# Nanobody variants against an HxlR-type helix-turn-helix protein

The target is an HTH hxlR-type domain-containing protein from Bacteroidota.

Target sequence: MSTKIKEHSSNAHNLRVLADHCQVNEVLKSIGPRWKMQILFCISKEVYQFSRLKKVFPSISDQILGKRLCELVKENLTVKNEIPDTVPLQYKYEVTAKGMALLEIVQQLHLWGLKDWNINR

Starting nanobody, numbered sequentially along the chain: EVQLLESGGGEVQPGGSLRLSCAASGFTFEDYVMSWYRQAPGKQREWVSTIGELGLTAYAESVKGRFTISRDNAKNTLYLQMSSLRAEDTAVYYCAKTKGRFFQFGLGSSAFDYWGQGTLVTVKP

The two are predicted to dock like this:
């Protein structure tokens, strides 16, 4: 897989610039889905089981909630663990260090949006 | 019912310090972004500082380095520690809460649905 970018350093630079733009867009696409960052935040505040999350977000469908949780696990923003001594076996989600770092970045974006750029100048 | 009650205003000499408090009730305080705004006589209300649900802070350039926003979620209280006060800091200071929980969308002052009555800060000339 090393072969597409072995041409001139100018071509490698152009592809790296394009990849950098795609990487930012991929991050934005990953954090943009409805409920996803809100669910991650709830898990960080110890609302970490499917049933509890349904109560916080009563308008979310089971299918969408399941999809968001699966995405969070797949992207290593959360991990899914067994809750010991439960019958039937129950699971909890826990935010990873990557997930916490992302939440801090997302909060900076949120605070940037709450700033009144037009009226206070 | 949501209530926000500011206190701690008063008169102060230039270079002095004040700490404002905002006692909150009627909502789950820790779930919301909180802000301070101020309004000087004859001027429009301006943004001062914001603190998020995770404790991240933002400040207007005019107050950065002099003001510190903080929150105590156990006491449902928002704070603004003001130091190195200047005449241009004279204003009524308001606290505000965002409309939505958990990173809910909003831009500028329209993102806030409840405001306190305000507390007057006067910095003597």
């Amino acid at each position: 897989m090393s072969t597409k970018i072995k041409e001139h350093s100018s071509n490698a630079h152009n592809l790296r610039v394009l990849a950098d733009h795609c990487q930012v867009n991929e991050v934005l696409k990953s954090i943009g889905p409805r409920w996803k960052m809100q669910i991650l935040f709830c898990i960080s505040k110890e609302v970490y089981q499917f049933s509890r999350l349904k109560k916080v977000f009563p308008s979310i469908s089971d299918q969408i909630l399941g999809k968001r949780l699966c995405e969070l696990v797949k992207e290593n923003l959360t991990v899914k663990n067994e809750i010991p001594d439960t019958v039937p076996l129950q699971y909890k989600y826990e935010v990873t260090a990557k997930g916490m770092a992302l939440l801090e970045i997302v909060q900076q974006l949120h605070l940037w949006g709450l700033k009144d750029w037009n009226i206070n100048r | 019912e949501v209530q926000l009650l500011e206190s701690g205003g008063g008169e102060v000499q230039p270079g002095g310090s004040l700490r404002l408090s905002c006692a909150a009730s009627g909502f789950t305080f820790e779930d919301y972004v909180m802000s301070w705004y101020r309004q000087a006589p004859g001027k429009q209300r301006e943004w001062v500082s914001t603190i998020g649900e995770l404790g991240l802070t933002a400040y207007a350039e005019s107050v950065k380095g002099r003001f510190t926003i903080s929150r105590d979620n156990a006491k449902n209280t928002l704070y603004l520690q003001m130091s190195s006060l200047r005449a241009e800091d004279t204003a009524v200071y308001y606290c505000a809460k965002t409309k939505g929980r958990f990173f809910q969308f909003g831009l500028g002052s329209s993102a806030f649905d409840y405001w306190g009555q305000g507390t007057l800060v006067t910095v003597k000339p």

All structures and binding changes described here are computational predictions rather than experimental observations.

## Hydrophobic residues across the CDRs

After mutation of leucine 54 to tyrosine, the nanobody is predicted to bind more loosely. Leu54, in CDR2, nestles against the target's Phe41, Leu103 and Gln107, and its backbone hydrogen-bonds to that glutamine. The variant cannot be placed reliably, so crowding by the larger ring is only an inference. The starting design remains the parent sequence.

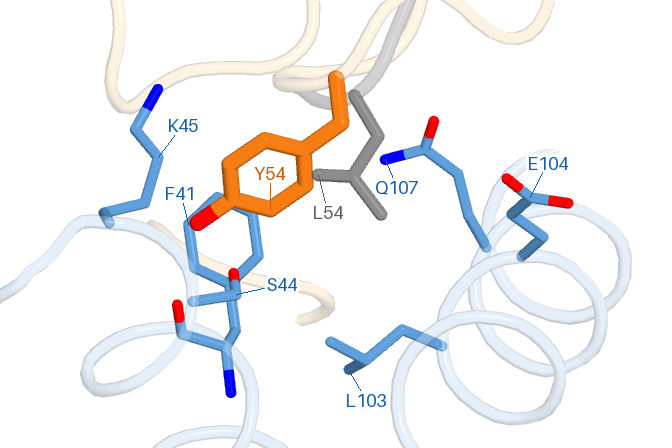
Leucine 54 (gray) to tyrosine (orange), overlaid on the parent's pose, with target residues including Phe41, Leu103 and Gln107 in blue. Throughout, dashed lines are the polar contacts of just the one model drawn; the description keeps to bonds found in a majority of the models.

With valine 33 changed to phenylalanine, the complex is expected to form less readily. This CDR1 valine rests against the target's His110 and Leu114. A phenyl ring may need more room than the helix surface allows, though there is no trustworthy structure of the variant to check.

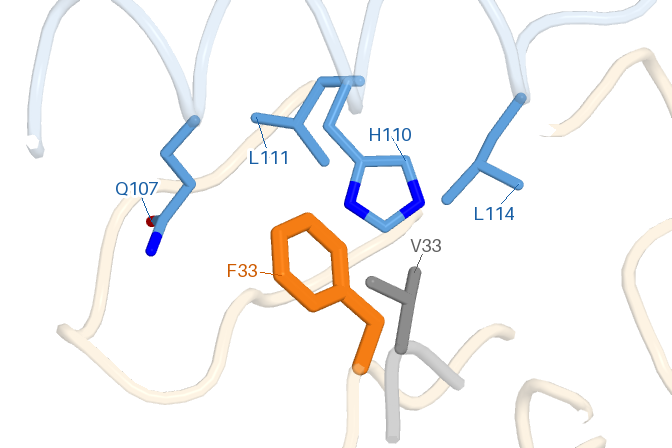
Valine 33 to phenylalanine, beside target Gln107, His110, Leu111 and Leu114.

The predicted affinity on changing phenylalanine 112 to alanine trails that of the parent sequence. Phe112, in CDR3, only grazes the target's Leu114, and the variant's placement is uncertain. So marginal a contact hardly explains the loss, and the ring may instead help support its own loop.

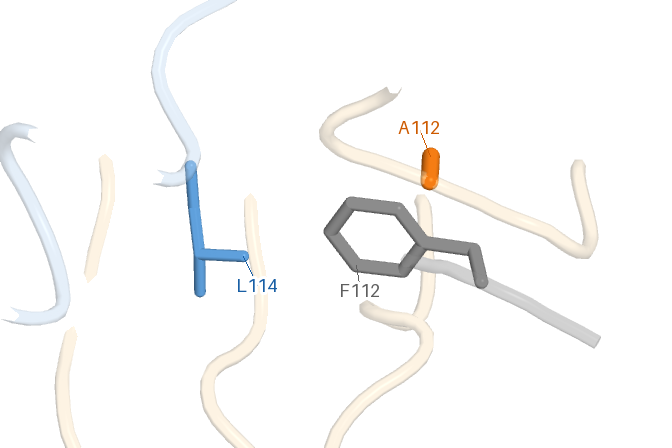
Phenylalanine 112 to alanine, near target Leu114.

## The surface around target Phe41 and Gln107

Mutating glutamate 53 to leucine is computed to be strongly favorable for binding. Glu53, in CDR2, lies against the target's Phe41 and hydrogen-bonds to Gln107. Leucine keeps the ring contact and bonds to Gln107 through its backbone, while the binder's Gly55 gains a backbone bond to the same residue. A hydrocarbon plausibly suits the aromatic surface better than a carboxylate, which is costly to strip of water. This variant becomes the parent sequence.

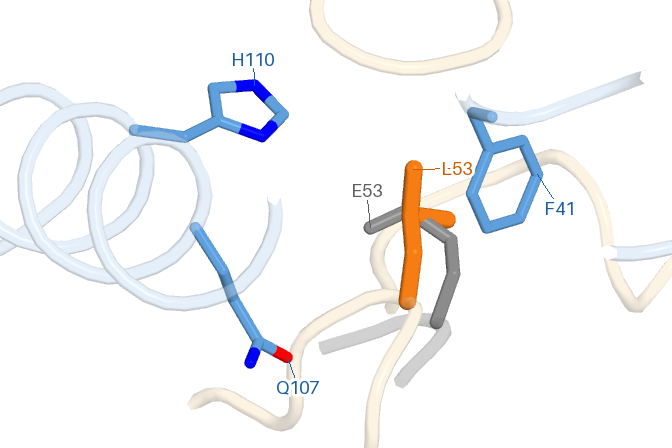
Glutamate 53 to leucine, with target Phe41, Gln107 and His110.

In silico, changing leucine 53 to glutamine should lower affinity. Glutamine behaves much as glutamate does, touching the target's Phe41 and bonding to Gln107 through its side chain. Since it is neutral, leucine's advantage seems to involve being nonpolar as well as uncharged. Leu53 stays.

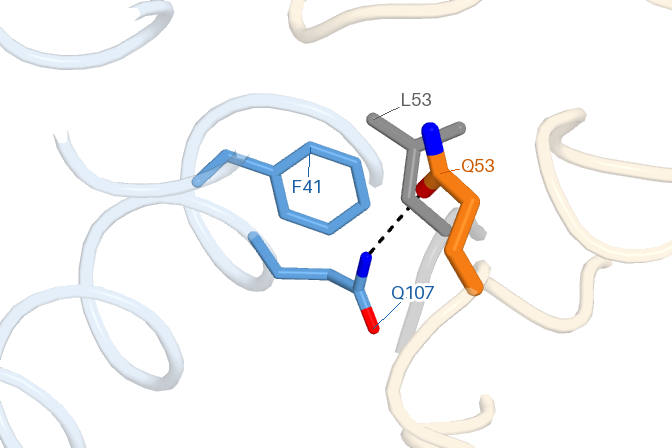
Leucine 53 to glutamine, with target Phe41 and Gln107.

After mutation of valine 33 to leucine, the nanobody is expected to bind far more loosely. Leucine still meets the target's His110 and Leu114, but the binder's Gly55 and Leu56 lose their backbone bonds to target Gln107, and its Phe103 parts from His110. Together with the phenylalanine result, this suggests that extra bulk at position 33 disturbs the seating of neighboring loops.

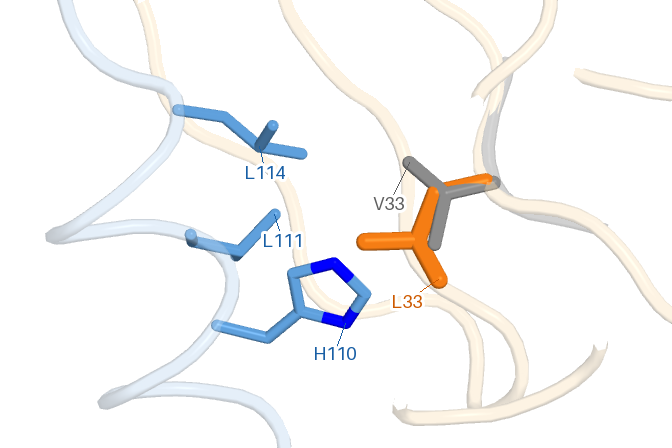
Valine 33 to leucine, beside target His110, Leu111 and Leu114.

## CDR2 along the target helix

The modelled affinity on changing alanine 58 to aspartate exceeds that of the parent sequence. Alanine merely brushes the target's Leu111 and Lys115, whereas aspartate forms a salt bridge with Lys115, in the loop just beyond the helix. That complementary charge probably explains why a carboxylate suits this position. Asp58 is carried forward with Leu53.

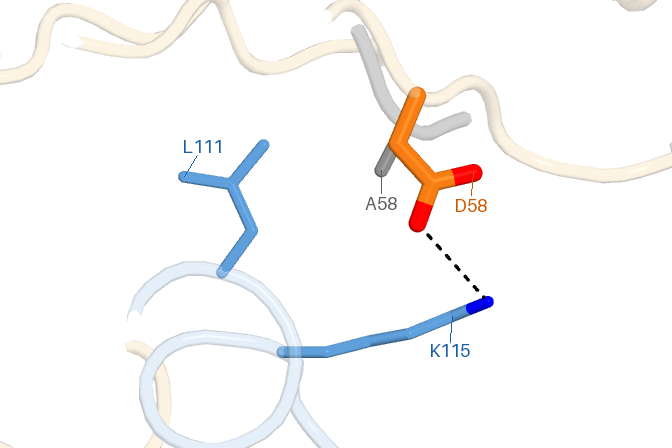
Alanine 58 to aspartate, with target Leu111 and Lys115.

With leucine 56 changed to phenylalanine, the complex is predicted to form much less readily. Leu56 lies across the target's Gln107, Gln108 and Leu111, with a backbone bond to Gln107. Phenylalanine reaches target Glu104 but gives up that bond and the Leu111 contact, and the binder's Thr50 also loses Leu111. The rigid ring apparently fits the helix less well, so leucine is retained.

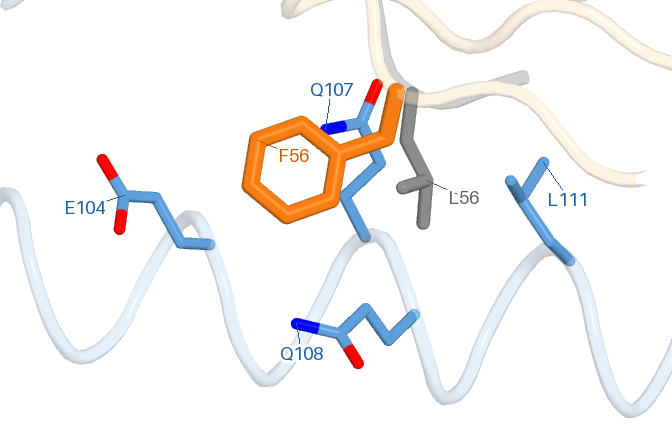
Leucine 56 to phenylalanine, with target Glu104, Gln107, Gln108 and Leu111.

Mutating leucine 54 to tyrosine, now alongside Leu53 and Asp58, is computed to be strongly unfavorable. In this parent, Leu54 touches the target's Phe41, Leu103, Glu104 and Gln107 and retains its backbone bond. Again the tyrosine variant has no dependable binding geometry. A loss in both backgrounds suggests that the site itself is poorly suited to a large ring with a polar tip.

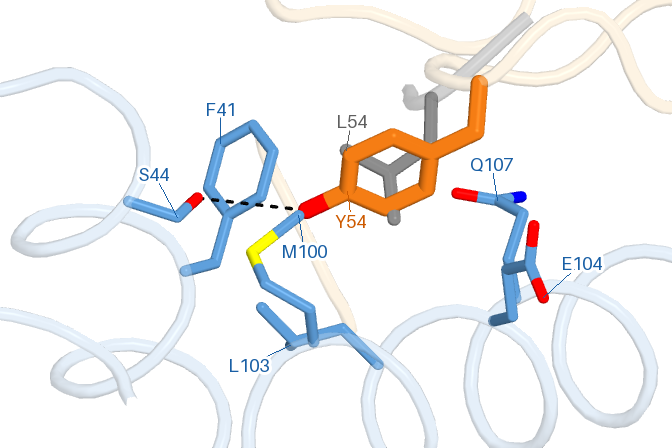
Leucine 54 to tyrosine, among target residues including Phe41, Leu103, Glu104 and Gln107.

## CDR3 at the rim

In silico, changing arginine 101 to valine should lower affinity sharply. Arg101 only skims the target's Val56, and valine makes no persistent contact, so these contacts do not account for the size of the effect. A β-branched residue might alter the CDR3 conformation that presents the binder's Phe102 and Phe103. Arginine stays.

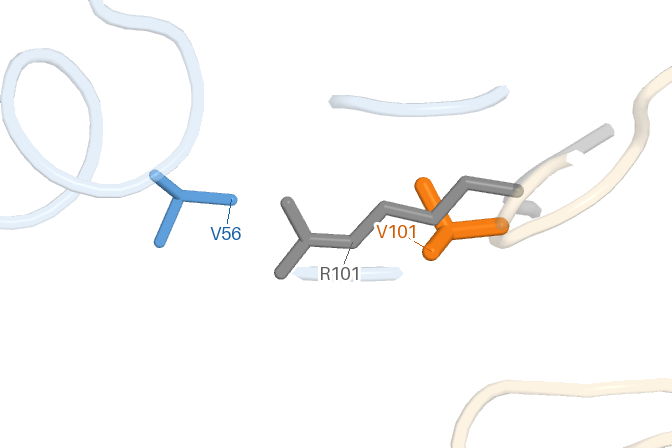
Arginine 101 to valine, near target Val56.

After mutation of glycine 108 to serine, the nanobody is predicted to bind about as before. Gly108 makes main-chain hydrogen bonds with the backbone of the target's Gly113 and Leu114, while serine has no lasting contact. Those bonds therefore appear dispensable. With nothing gained, the parent sequence keeps glycine.

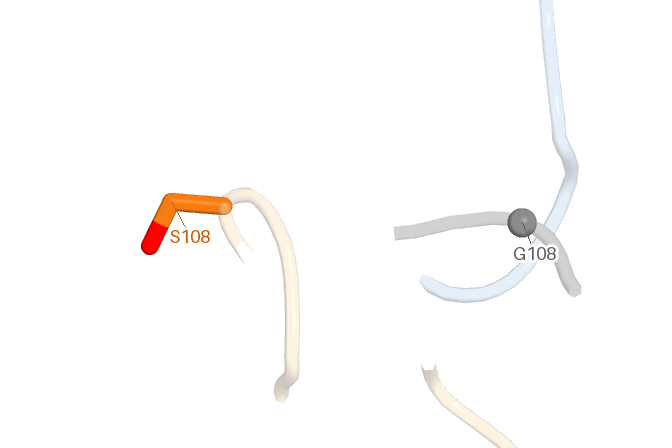
Glycine 108 to serine, with the parent overlaid on the variant's pose and no target residue close enough to draw.

## CDR1 and CDR2 near target Phe41

With glutamate 30 changed to glutamine, the complex is expected to form about as readily. Either residue sits at the fringe of the target's Phe41 and Lys45. The charge on this CDR1 side chain seems to contribute little despite the nearby lysine, and Glu30 is left in place.

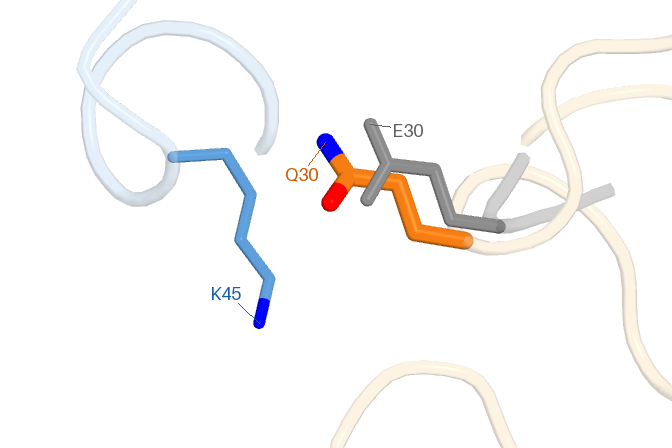
Glutamate 30 to glutamine, near target Lys45.

The predicted affinity on changing aspartate 31 to tyrosine surpasses that of the parent sequence. Asp31 makes only glancing contact with the target's Phe41, whereas tyrosine reaches across to its Val56. The larger aromatic side chain probably covers nonpolar surface that a short carboxylate cannot use. Tyr31 joins the parent sequence.

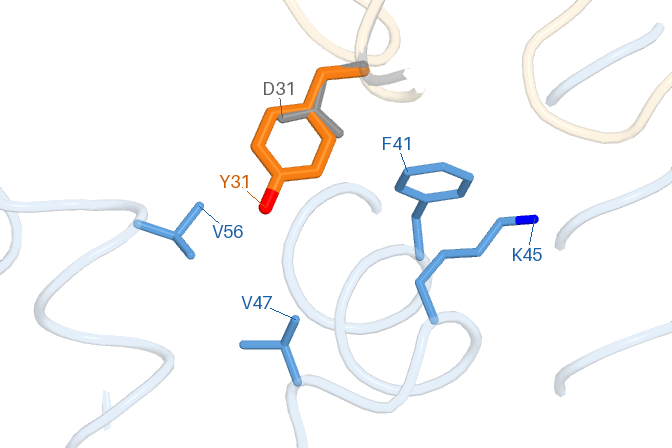
Aspartate 31 to tyrosine, with target Phe41, Lys45, Val47 and Val56.

Mutating leucine 53 to alanine is computed to be unfavorable. Alanine keeps both the contact with target Phe41 and the backbone bond to Gln107, but the binder's Tyr31 and Phe102 lose touch with target Val56, with Tyr31 meeting Phe41 instead. Leucine's bulk, as well as its nonpolar character, thus seems to matter, and it is kept.

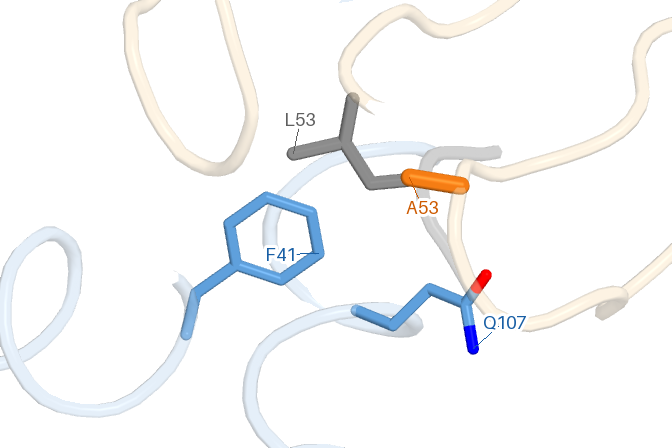
Leucine 53 to alanine, with target Phe41 and Gln107.

## CDR3 beside target Leu114

In silico, changing glycine 106 to alanine should leave affinity about the same. Glycine has faint contact with the target's Gly113 and Leu114, and alanine has none that persists. The binder's Phe105 picks up Leu114 while a few contacts elsewhere lapse, so the changes may offset each other. The mutation is not carried forward.

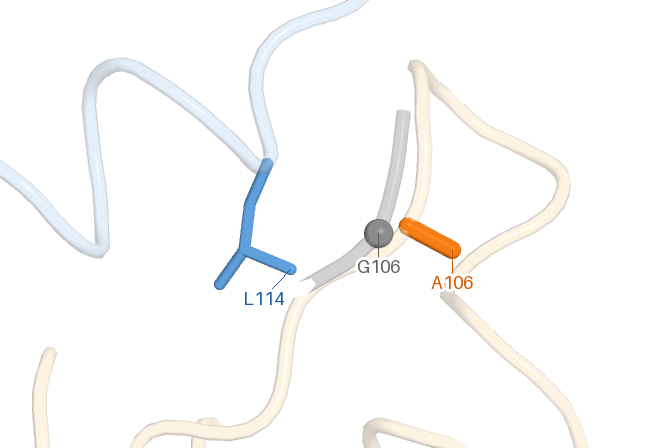
Glycine 106 to alanine, near target Leu114.

After mutation of phenylalanine 112 to tyrosine, the nanobody is expected to bind much as before. In this parent Phe112 leans on the target's Leu114, a contact tyrosine does not maintain. Since tyrosine is tolerated and alanine is not, the ring may matter more for the nanobody's own structure than for touching the target. Phe112 stays.

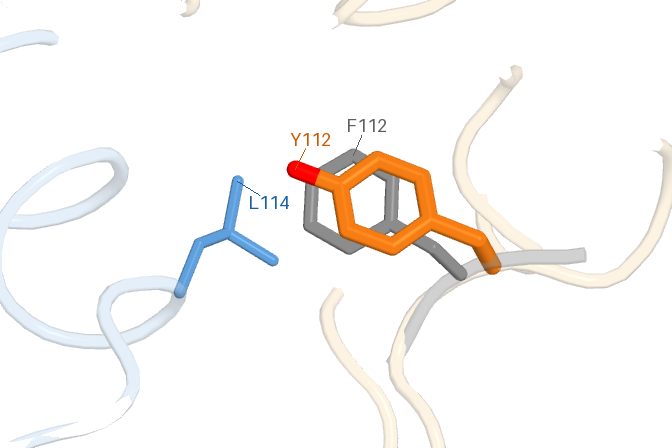
Phenylalanine 112 to tyrosine, near target Leu114.

## The whole interface

The best design combines aspartate 31 to tyrosine, glutamate 53 to leucine and alanine 58 to aspartate. It is predicted to bind far better than the starting nanobody, and its interface is modelled with confidence.

Final sequence: EVQLLESGGGEVQPGGSLRLSCAASGFTFEYYVMSWYRQAPGKQREWVSTIGLLGLTDYAESVKGRFTISRDNAKNTLYLQMSSLRAEDTAVYYCAKTKGRFFQFGLGSSAFDYWGQGTLVTVKP

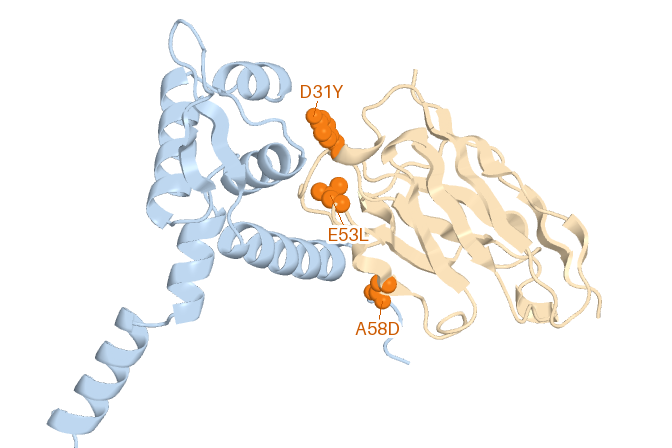
The final complex, with the target pale blue, the nanobody pale orange and the side chains that differ from the start as orange spheres.

The predictions favor a binder that covers the target's Phe41 region with nonpolar side chains while offering backbone hydrogen bonds to its Gln107. Binder residues 53 to 56 supply those bonds, and Leu53, Leu54, Phe102 and Phe103 surround Phe41, although the two phenylalanines are untested by mutation. Leucine is preferred at 53 over polar or smaller residues, and at 54 and 56 over the aromatics tried. Toward the edges, the models favor tyrosine at 31, near target Val56, and aspartate at 58, opposite target Lys115.

They also favor keeping a compact valine at 33, an aromatic ring at 112 and arginine at 101, which in the final model hydrogen-bonds to the backbone of target Val56. Binder positions 30, 106 and 108 tolerate the modest changes tried. The main things to avoid, on these predictions, are extra bulk at 33, 54 and 56, a polar side chain at 53, and shortening the side chains at 101 or 112 merely because their target contacts look slight.